# Side-chain swaps in a minibinder against UPF0102 protein DDZ66_07935

The binder covers a surface of UPF0102 protein DDZ66_07935, from Bacillota, made of a stretch of strand, one side of a helix and the loops that follow each.

Target sequence: MNLGEQLAKEYLLGQGLQFVEANFRLRMGEIDLIMKDGETLVFVEVKYRTSERWGTSVEQVTGRKIQKIKRVAQGYLQGYFQDAPYVRFDVIGISPCGAGYRFNWVKGAFE

Starting binder, 84 residues: HKLTKEQKEVIDYAAKEFLKGNTPEIRKKVSKKVNKAFKGNKQAMHLLRGALKGSEELKEDLKDNYPEIAEALKKAREKYKKEQ

This is the structural model for those sequences.
């Protein structure tokens, strides 16, 4: 798990989500984080920036990346034995901010 | 690399149970045993579970990444289909 993923995990745990796993991989791609928000299974794409930015409003994921994430998530659900969950796709942006980090969490960033 | 006796027994058990169907009760019973026998290898657990549910995609990933598990599952399925 890289620094951005560790920071995202710790941030989301602090927001009350539960950790499921990191770096779930199939042949076509990988999901950075899988979390639970109540009964909702949340697939999280982590965007880590190397520079400090103020006023950044929207985390962007390309349409090609979105389709890849959806296909990997579908594969995860095919191996999921629990009751059918609600599913959500989130994006979380992380950038340096002084001595710490700024988090930009976009719930339900795509469907 | 080599499956433990417990892992072989769980794969055999899972194959037999899933011939009965893919019900919540069967998934719960199989998951309990799979989680115990494959503790610490969540990818193997997911791929095996997907193969048990009939996912061709996860079955292929299982063959590629865990050929010993895939072979044990194939043999168990063949065994119990003949015993029907």
């Amino acid at each position: 798990m890289n620094l951005g993923e560790q920071l995202a995990k710790e941030y989301l745990l602090g927001q009350g989500l539960q950790f499921v796993e990191a770096n779930f991989r199939l042949r076509m791609g990988e999901i950075d984080l899988i979390m639970k928000d109540g009964e909702t299974l949340v697939f999280v794409e982590v965007k880590y920036r190397t520079s400090e930015r103020w006023g950044t409003s929207v985390e962007q994921v390309t349409g090609r990346k979105i389709q890849k994430i959806k296909r990997v998530a579908q594969g995860y659900l095919q191996g999921y034995f629990q009751d059918a969950p609600y599913v959500r796709f989130d994006v979380i942006g992380i950038s340096p901010c002084g001595a710490g980090y700024r988090f930009n969490w976009v719930k339900g960033a795509f469907e | 690399h080599k499956l433990t006796k417990e892992q072989k027994e769980v794969i055999d058990y899972a194959a037999k149970e899933f011939l009965k169907g893919n019900t919540p009760e069967i998934r719960k019973k199989v998951s309990k045993k799979v989680n115990k026998a494959f503790k610490g290898n969540k990818q193997a657990m997911h791929l095996l579970r997907g193969a048990l549910k009939g996912s061709e995609e996860l079955k292929e990933d299982l063959k590629d990444n865990y050929p010993e598990i895939a072979e044990a599952l194939k043999k168990a399925r063949e065994k119990y289909k003949k015993e029907q």

The strand runs from target F19 to L26, and the helical side from target R71 to G79. Residues not marked as the target's belong to the binder. All structures and outcomes here are computed, with each design judged at its modelled interface, and none is measured. The starting design has no reliably predicted placement on the target.

## L58Q

Problem: How does L58Q, in helix 4, compare with the start?

Solution: It ranks lower and is dropped. Neither design docks reliably, so contacts cannot explain the difference.

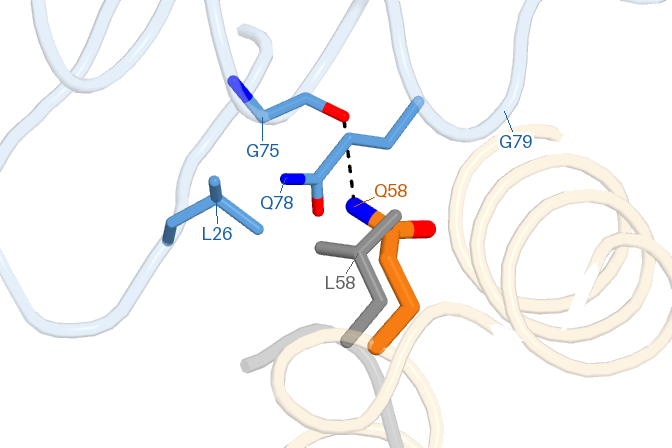
L58Q near target L26, G75 and Q78, with the old side chain gray, the new one orange and target residues blue. Each close-up shows one of several predicted models, with close polar atoms joined by dashes; a bond that most other predictions lack is treated as absent in the text.

## N65Q

Problem: What does N65Q do in helix 4?

Solution: Predicted binding is greatly improved. The binder now takes a well-defined position, with Q65 hydrogen-bonding to the backbone of target R25. Glutamine carries the same amide one carbon farther out, which probably supplies the necessary reach. This candidate becomes the best design so far.

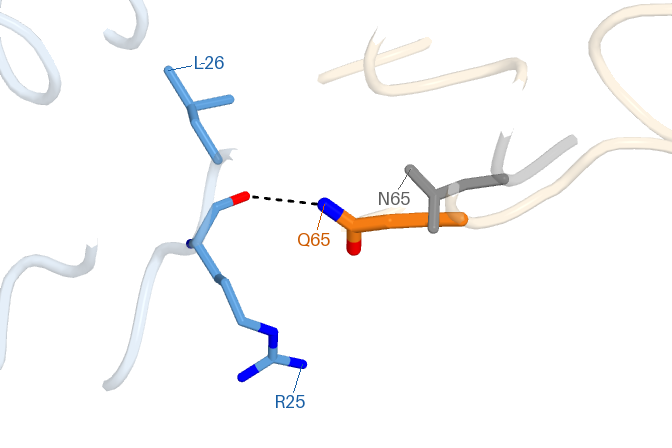
N65Q beside target R25 and L26.

## S55T

Problem: How does S55T fare in the loop before helix 4?

Solution: The predicted effect is negative, and S55 stays. Serine hydrogen-bonds to target Q78, whereas threonine only rests against it. Hydrogen bonds from E57 to target Q78 and from K53 to the target Y80 backbone also disappear. The added methyl may disturb the loop's fit.

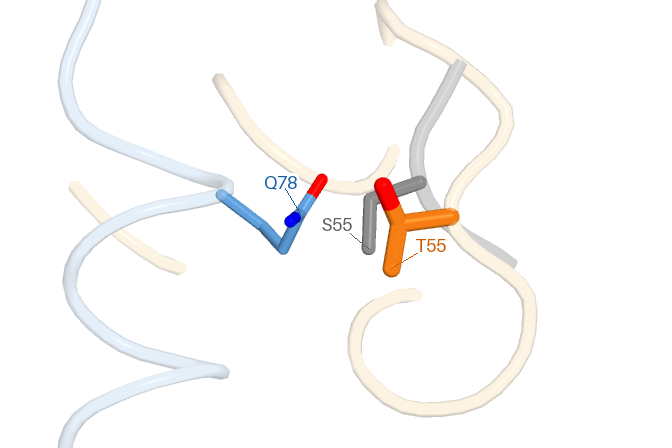
S55T beside target Q78.

## Q43M and G50N

Problem: What follows from pairing Q43M and G50N in helix 3?

Solution: The candidate ranks far lower and is dropped. It no longer docks reliably. Q43 lies against target F24 and R25 and hydrogen-bonds to the latter's backbone, a bond methionine is ill suited to make. G50 grazes target Q78 and G79, where asparagine may lack room. Either swap could be responsible.

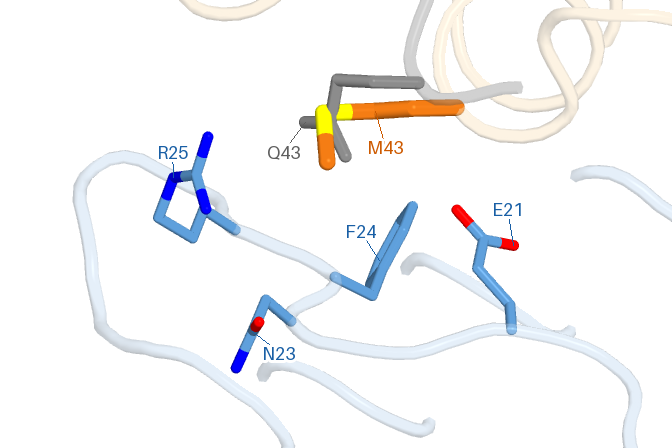
Q43M near target E21, N23, F24 and R25.

## L47E and K53Y

Problem: How do L47E and K53Y, both in helix 3, fare together?

Solution: Predicted binding is sharply reduced, so neither is kept. L47 brushes the hydrophobic target F24 and L26, while glutamate finds no lasting partner. Y53 still touches target F81 but lacks lysine's hydrogen bonds to the backbone of target Q78 and Y80. The binder shifts, gaining an E57 salt bridge to target R71 but losing F18 and R27 contacts with target F81. The swaps' effects cannot be separated.

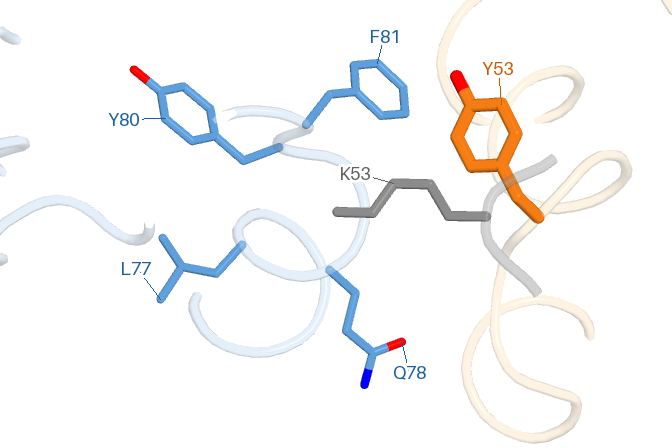
K53Y near target Q78, Y80 and F81.

## R49F

Problem: What is the effect of R49F in helix 3?

Solution: It is predicted to be deleterious, and R49 stays. Arginine lies against target F81, but phenylalanine meets target G79 instead, and binder R27 loses its hydrogen bond to the target F81 backbone. A long, flexible side chain seems to fit here better than a rigid ring.

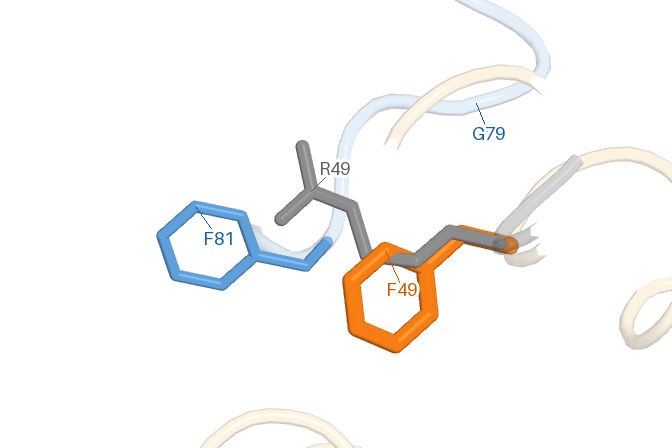
R49F near target G79 and F81.

## S31W and Q43D

Problem: What happens with S31W in helix 2 and Q43D in helix 3?

Solution: The predicted effect is strongly negative, and both are discarded. The binder's placement becomes uncertain. Tryptophan may crowd target F81, which S31 touches. Aspartate is shorter than glutamine and, when charged, cannot donate a hydrogen bond, so it may fail to engage the target R25 backbone. Neither explanation is tested alone.

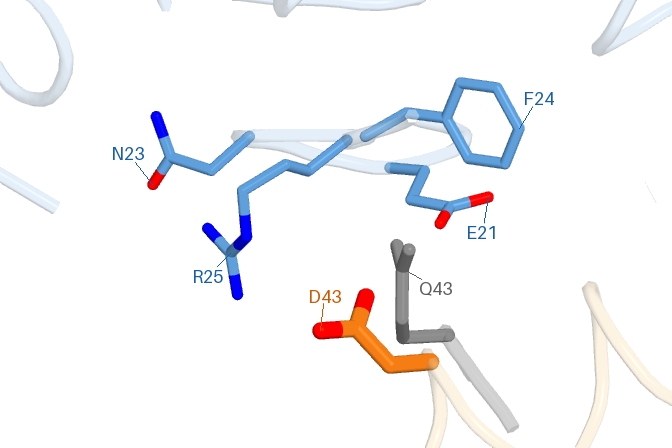
Q43D laid onto the earlier design's pose, near target F24 and R25.

## F18V

Problem: How does F18V, in helix 1, rank?

Solution: It ranks lower, so F18 remains. Phenylalanine touches the target F81 ring, which the smaller valine apparently cannot reach. R49 gains a hydrogen bond to the target G79 backbone, but R27 and K53 lose their bonds to the nearby target backbone.

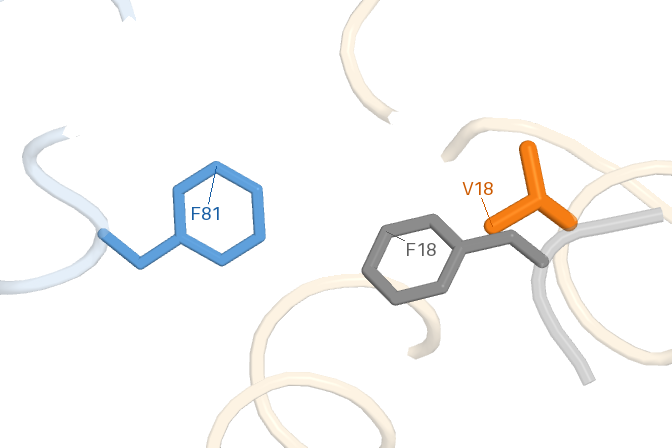
F18V near target F81.

## E60M

Problem: What does E60M do in helix 4?

Solution: Predicted binding is essentially unchanged, and the swap is not kept. Both side chains only skim target R27. The salt bridge between D61 and that arginine disappears at little apparent cost.

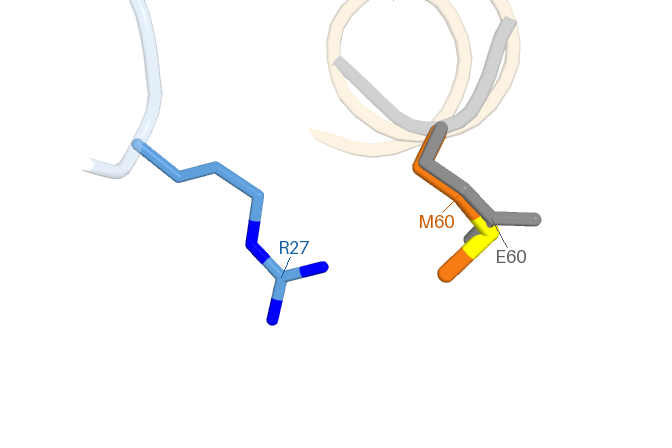
E60M near target R27.

## L58M

Problem: How does L58M fare in helix 4?

Solution: Predicted binding is reduced, and leucine stays. L58 nestles against target L26, G75 and Q78, while methionine keeps only the helix contacts. E57 also loses its hydrogen bond to target Q78, and S31 its contact with target F81. Leucine's compact, branched shape may matter as well as its hydrophobicity.

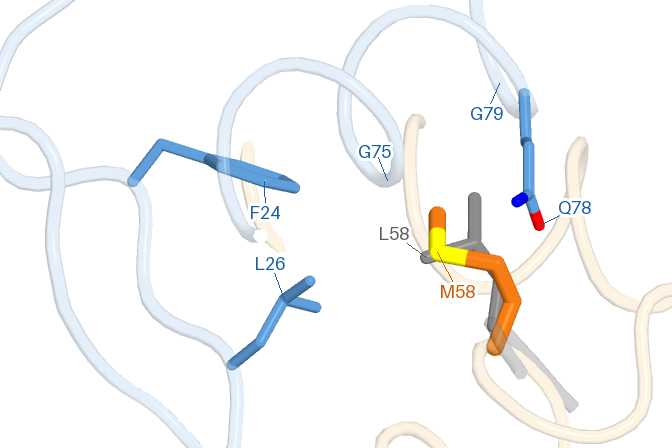
L58M near target L26, G75 and Q78.

## D61E

Problem: What is the effect of D61E in helix 4?

Solution: The candidate ranks far higher and becomes the best design so far. Like aspartate, glutamate lies against target L26 and R27 and hydrogen-bonds to the target R27 backbone. Yet the salt bridge to that arginine is absent, as is the L58 contact with target L26. The contacts do not explain the gain, though the longer side chain may reach the backbone with less strain.

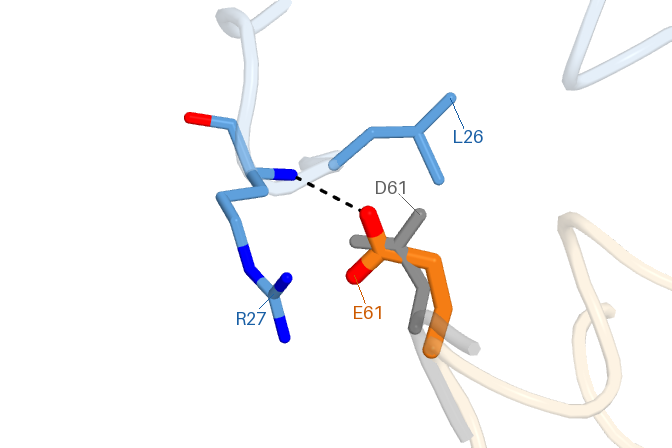
D61E beside target L26 and R27.

## K42S

Problem: What follows from K42S in helix 3?

Solution: The swap is predicted to be neutral, and K42 is retained. Serine still touches target E21 but lacks lysine's hydrogen bond to the target V20 backbone, suggesting that this bond contributes little.

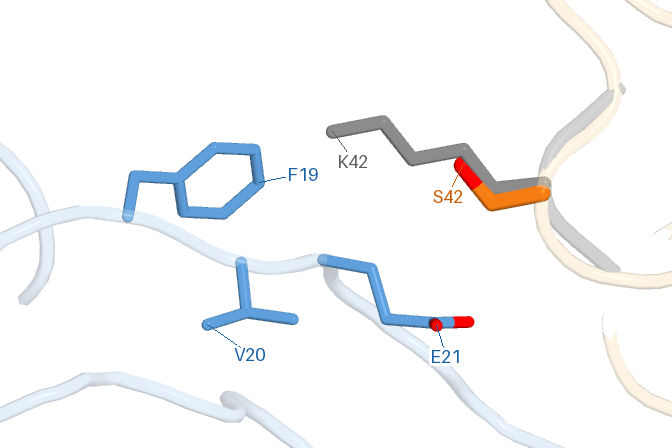
K42S near target F19, V20 and E21.

## E61D and Q65K

Problem: How do E61D and Q65K fare together in helix 4?

Solution: Predicted binding is greatly reduced, and both are dropped. The candidate has no dependable placement. E61D undoes an earlier gain, but D61 supports docking when paired with Q65, so the loss of docking points to Q65K. Lysine cannot accept a hydrogen bond as an amide can, and it brings positive charge near target R25 and R27.

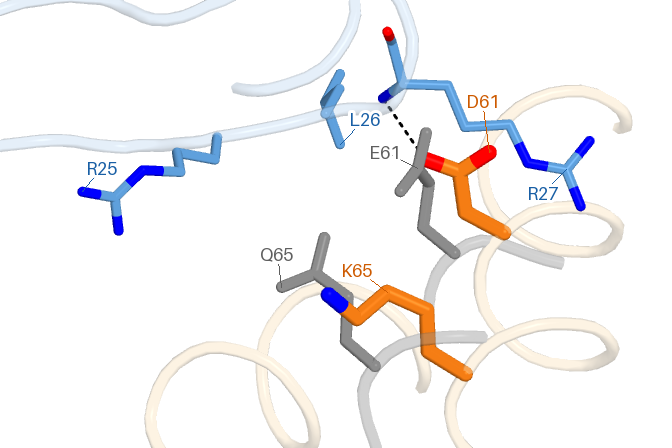
E61D and Q65K near target R25, L26 and R27.

## K53L and D64Y

Problem: What happens with K53L in helix 3 and D64Y in helix 4?

Solution: The pair is predicted to be beneficial, giving a new best design so far. L53 gives up lysine's backbone hydrogen bonds and sits against target G79 and F81. Y64 trades aspartate's salt bridge for packing against target R27, which now forms a salt bridge with E61. Leucine suits a nonpolar patch and aromatic rings pair well with arginine, but neither swap can be credited alone.

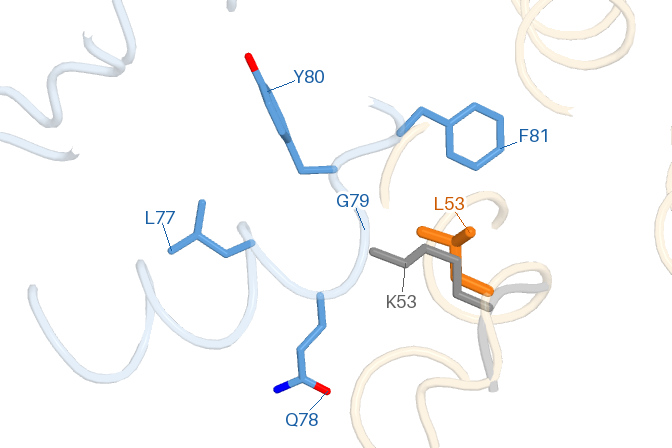
K53L near target Q78, G79, Y80 and F81.

## E61A and Y66E

Problem: What results from E61A in helix 4 with Y66E in the following loop?

Solution: The candidate ranks far lower and is discarded. Alanine only grazes target R25 and L26, giving up E61's hydrogen bond and salt bridge to target R27. E60 takes over the salt bridge, but Q43 and E57 lose their hydrogen bonds to target R25 and Q78, respectively. Neither residue at position 66 makes lasting target contact, so E61A is the likelier cause, though Y66E could affect the binder's fold.

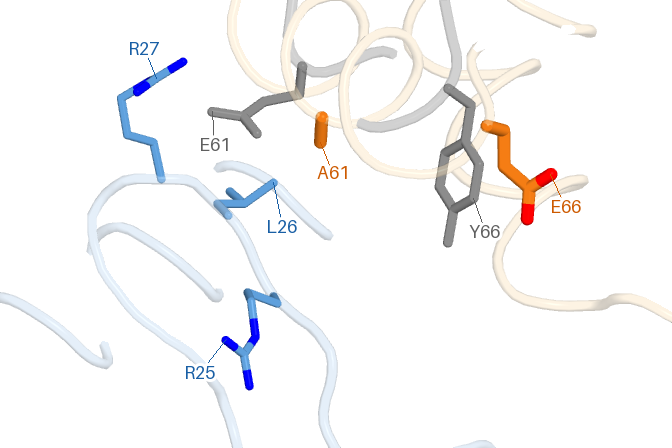
E61A and Y66E, shown with target R25, L26 and R27.

## L58Y

Problem: How does L58Y rank in helix 4?

Solution: It ranks much lower, and L58 stays. Leucine fits against target G75 and Q78, whereas with tyrosine the binder cannot be placed reliably. The ring is probably too large for this space.

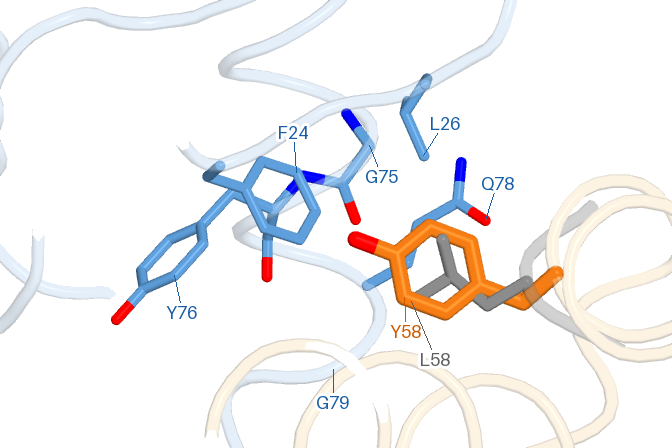
L58Y near target L26, G75 and Q78.

## S31V

Problem: What does S31V do in helix 2?

Solution: The predicted effect is negative, so serine is kept. Valine still touches target F81, but F18 and R49 lose contact with it and R27 loses its backbone hydrogen bond there. R49 bonds to the target G79 backbone instead. Extra bulk may displace target F81 from its other partners.

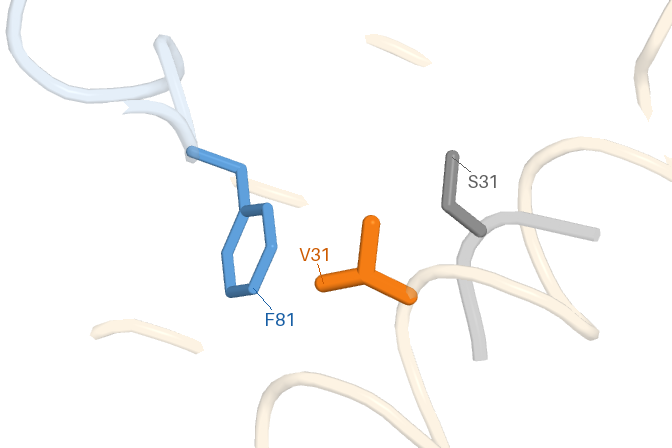
S31V beside target F81.

## G50Y

Problem: How does G50Y fare in helix 3?

Solution: It is predicted to be strongly deleterious and is dropped. Glycine lies just off target Q78 and G79, and with tyrosine reliable docking is lost. The helices probably approach too closely to admit a side chain, which also fits the G50N candidate.

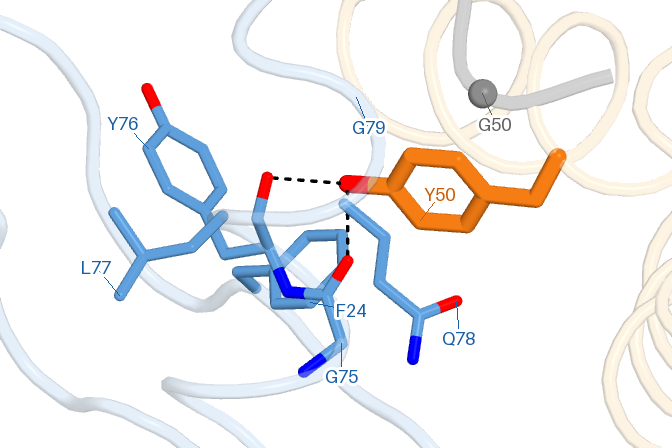
G50Y near target Y76, Q78 and G79.

## R49Q and L58W

Problem: What follows from R49Q in helix 3 with L58W in helix 4?

Solution: Predicted binding is sharply reduced, and neither is kept. The modelled placement becomes unreliable. Glutamine may not reproduce arginine's contact with target F81, and tryptophan probably crowds target G75 and Q78. The latter fits the L58Y result, but neither swap is isolated.

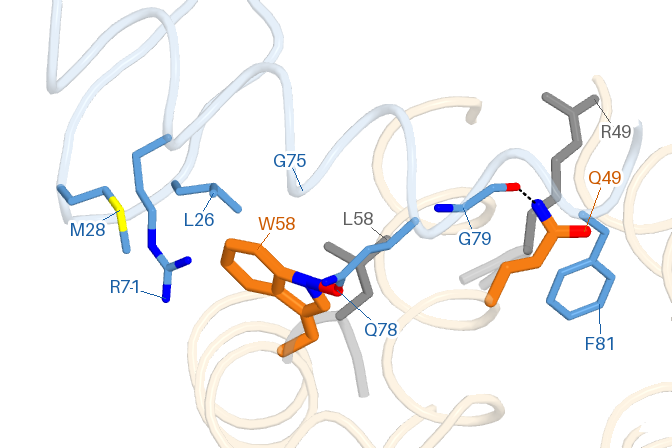
L58W and R49Q near target G75, Q78 and F81.

## The resulting design

The best design overall carries N65Q, D61E, K53L and D64Y. It ranks far higher than the start, and its interface is predicted with confidence.

Final sequence: HKLTKEQKEVIDYAAKEFLKGNTPEIRKKVSKKVNKAFKGNKQAMHLLRGALLGSEELKEELKYQYPEIAEALKKAREKYKKEQ

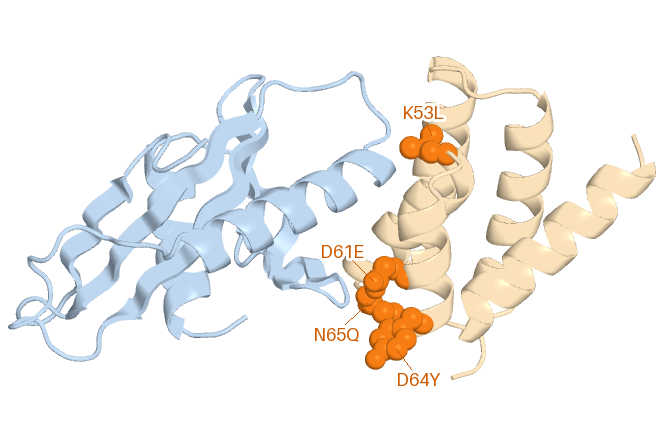
The final complex, with the target pale blue, the binder pale orange and side chains that differ from the start as orange spheres.

## What this target wants

Along target R25 to R27, the predictions favor polar side chains long enough to reach the backbone. Q65 and E61 bring the largest gains, and Q43 also bonds there, although it is only changed in paired swaps. Shorter residues at 61 and 65, and lysine at 65, are disfavored.

Against the target helix, they favor a close fit: glycine at 50, leucine at 58 and serine at 55, which joins E57 in hydrogen-bonding to target Q78. Large rings at 50 and 58 are best avoided.

Around target F81, they favor an aromatic F18, a long R49 and a small S31, with binder R27 bonding to the backbone. Hydrophobic L53 there and aromatic Y64 against target R27 are favored as a pair. Positions 42 and 60 tolerate the swaps tried. Throughout, the predictions favor suitable reach and shape over simply adding bulk or hydrophobicity.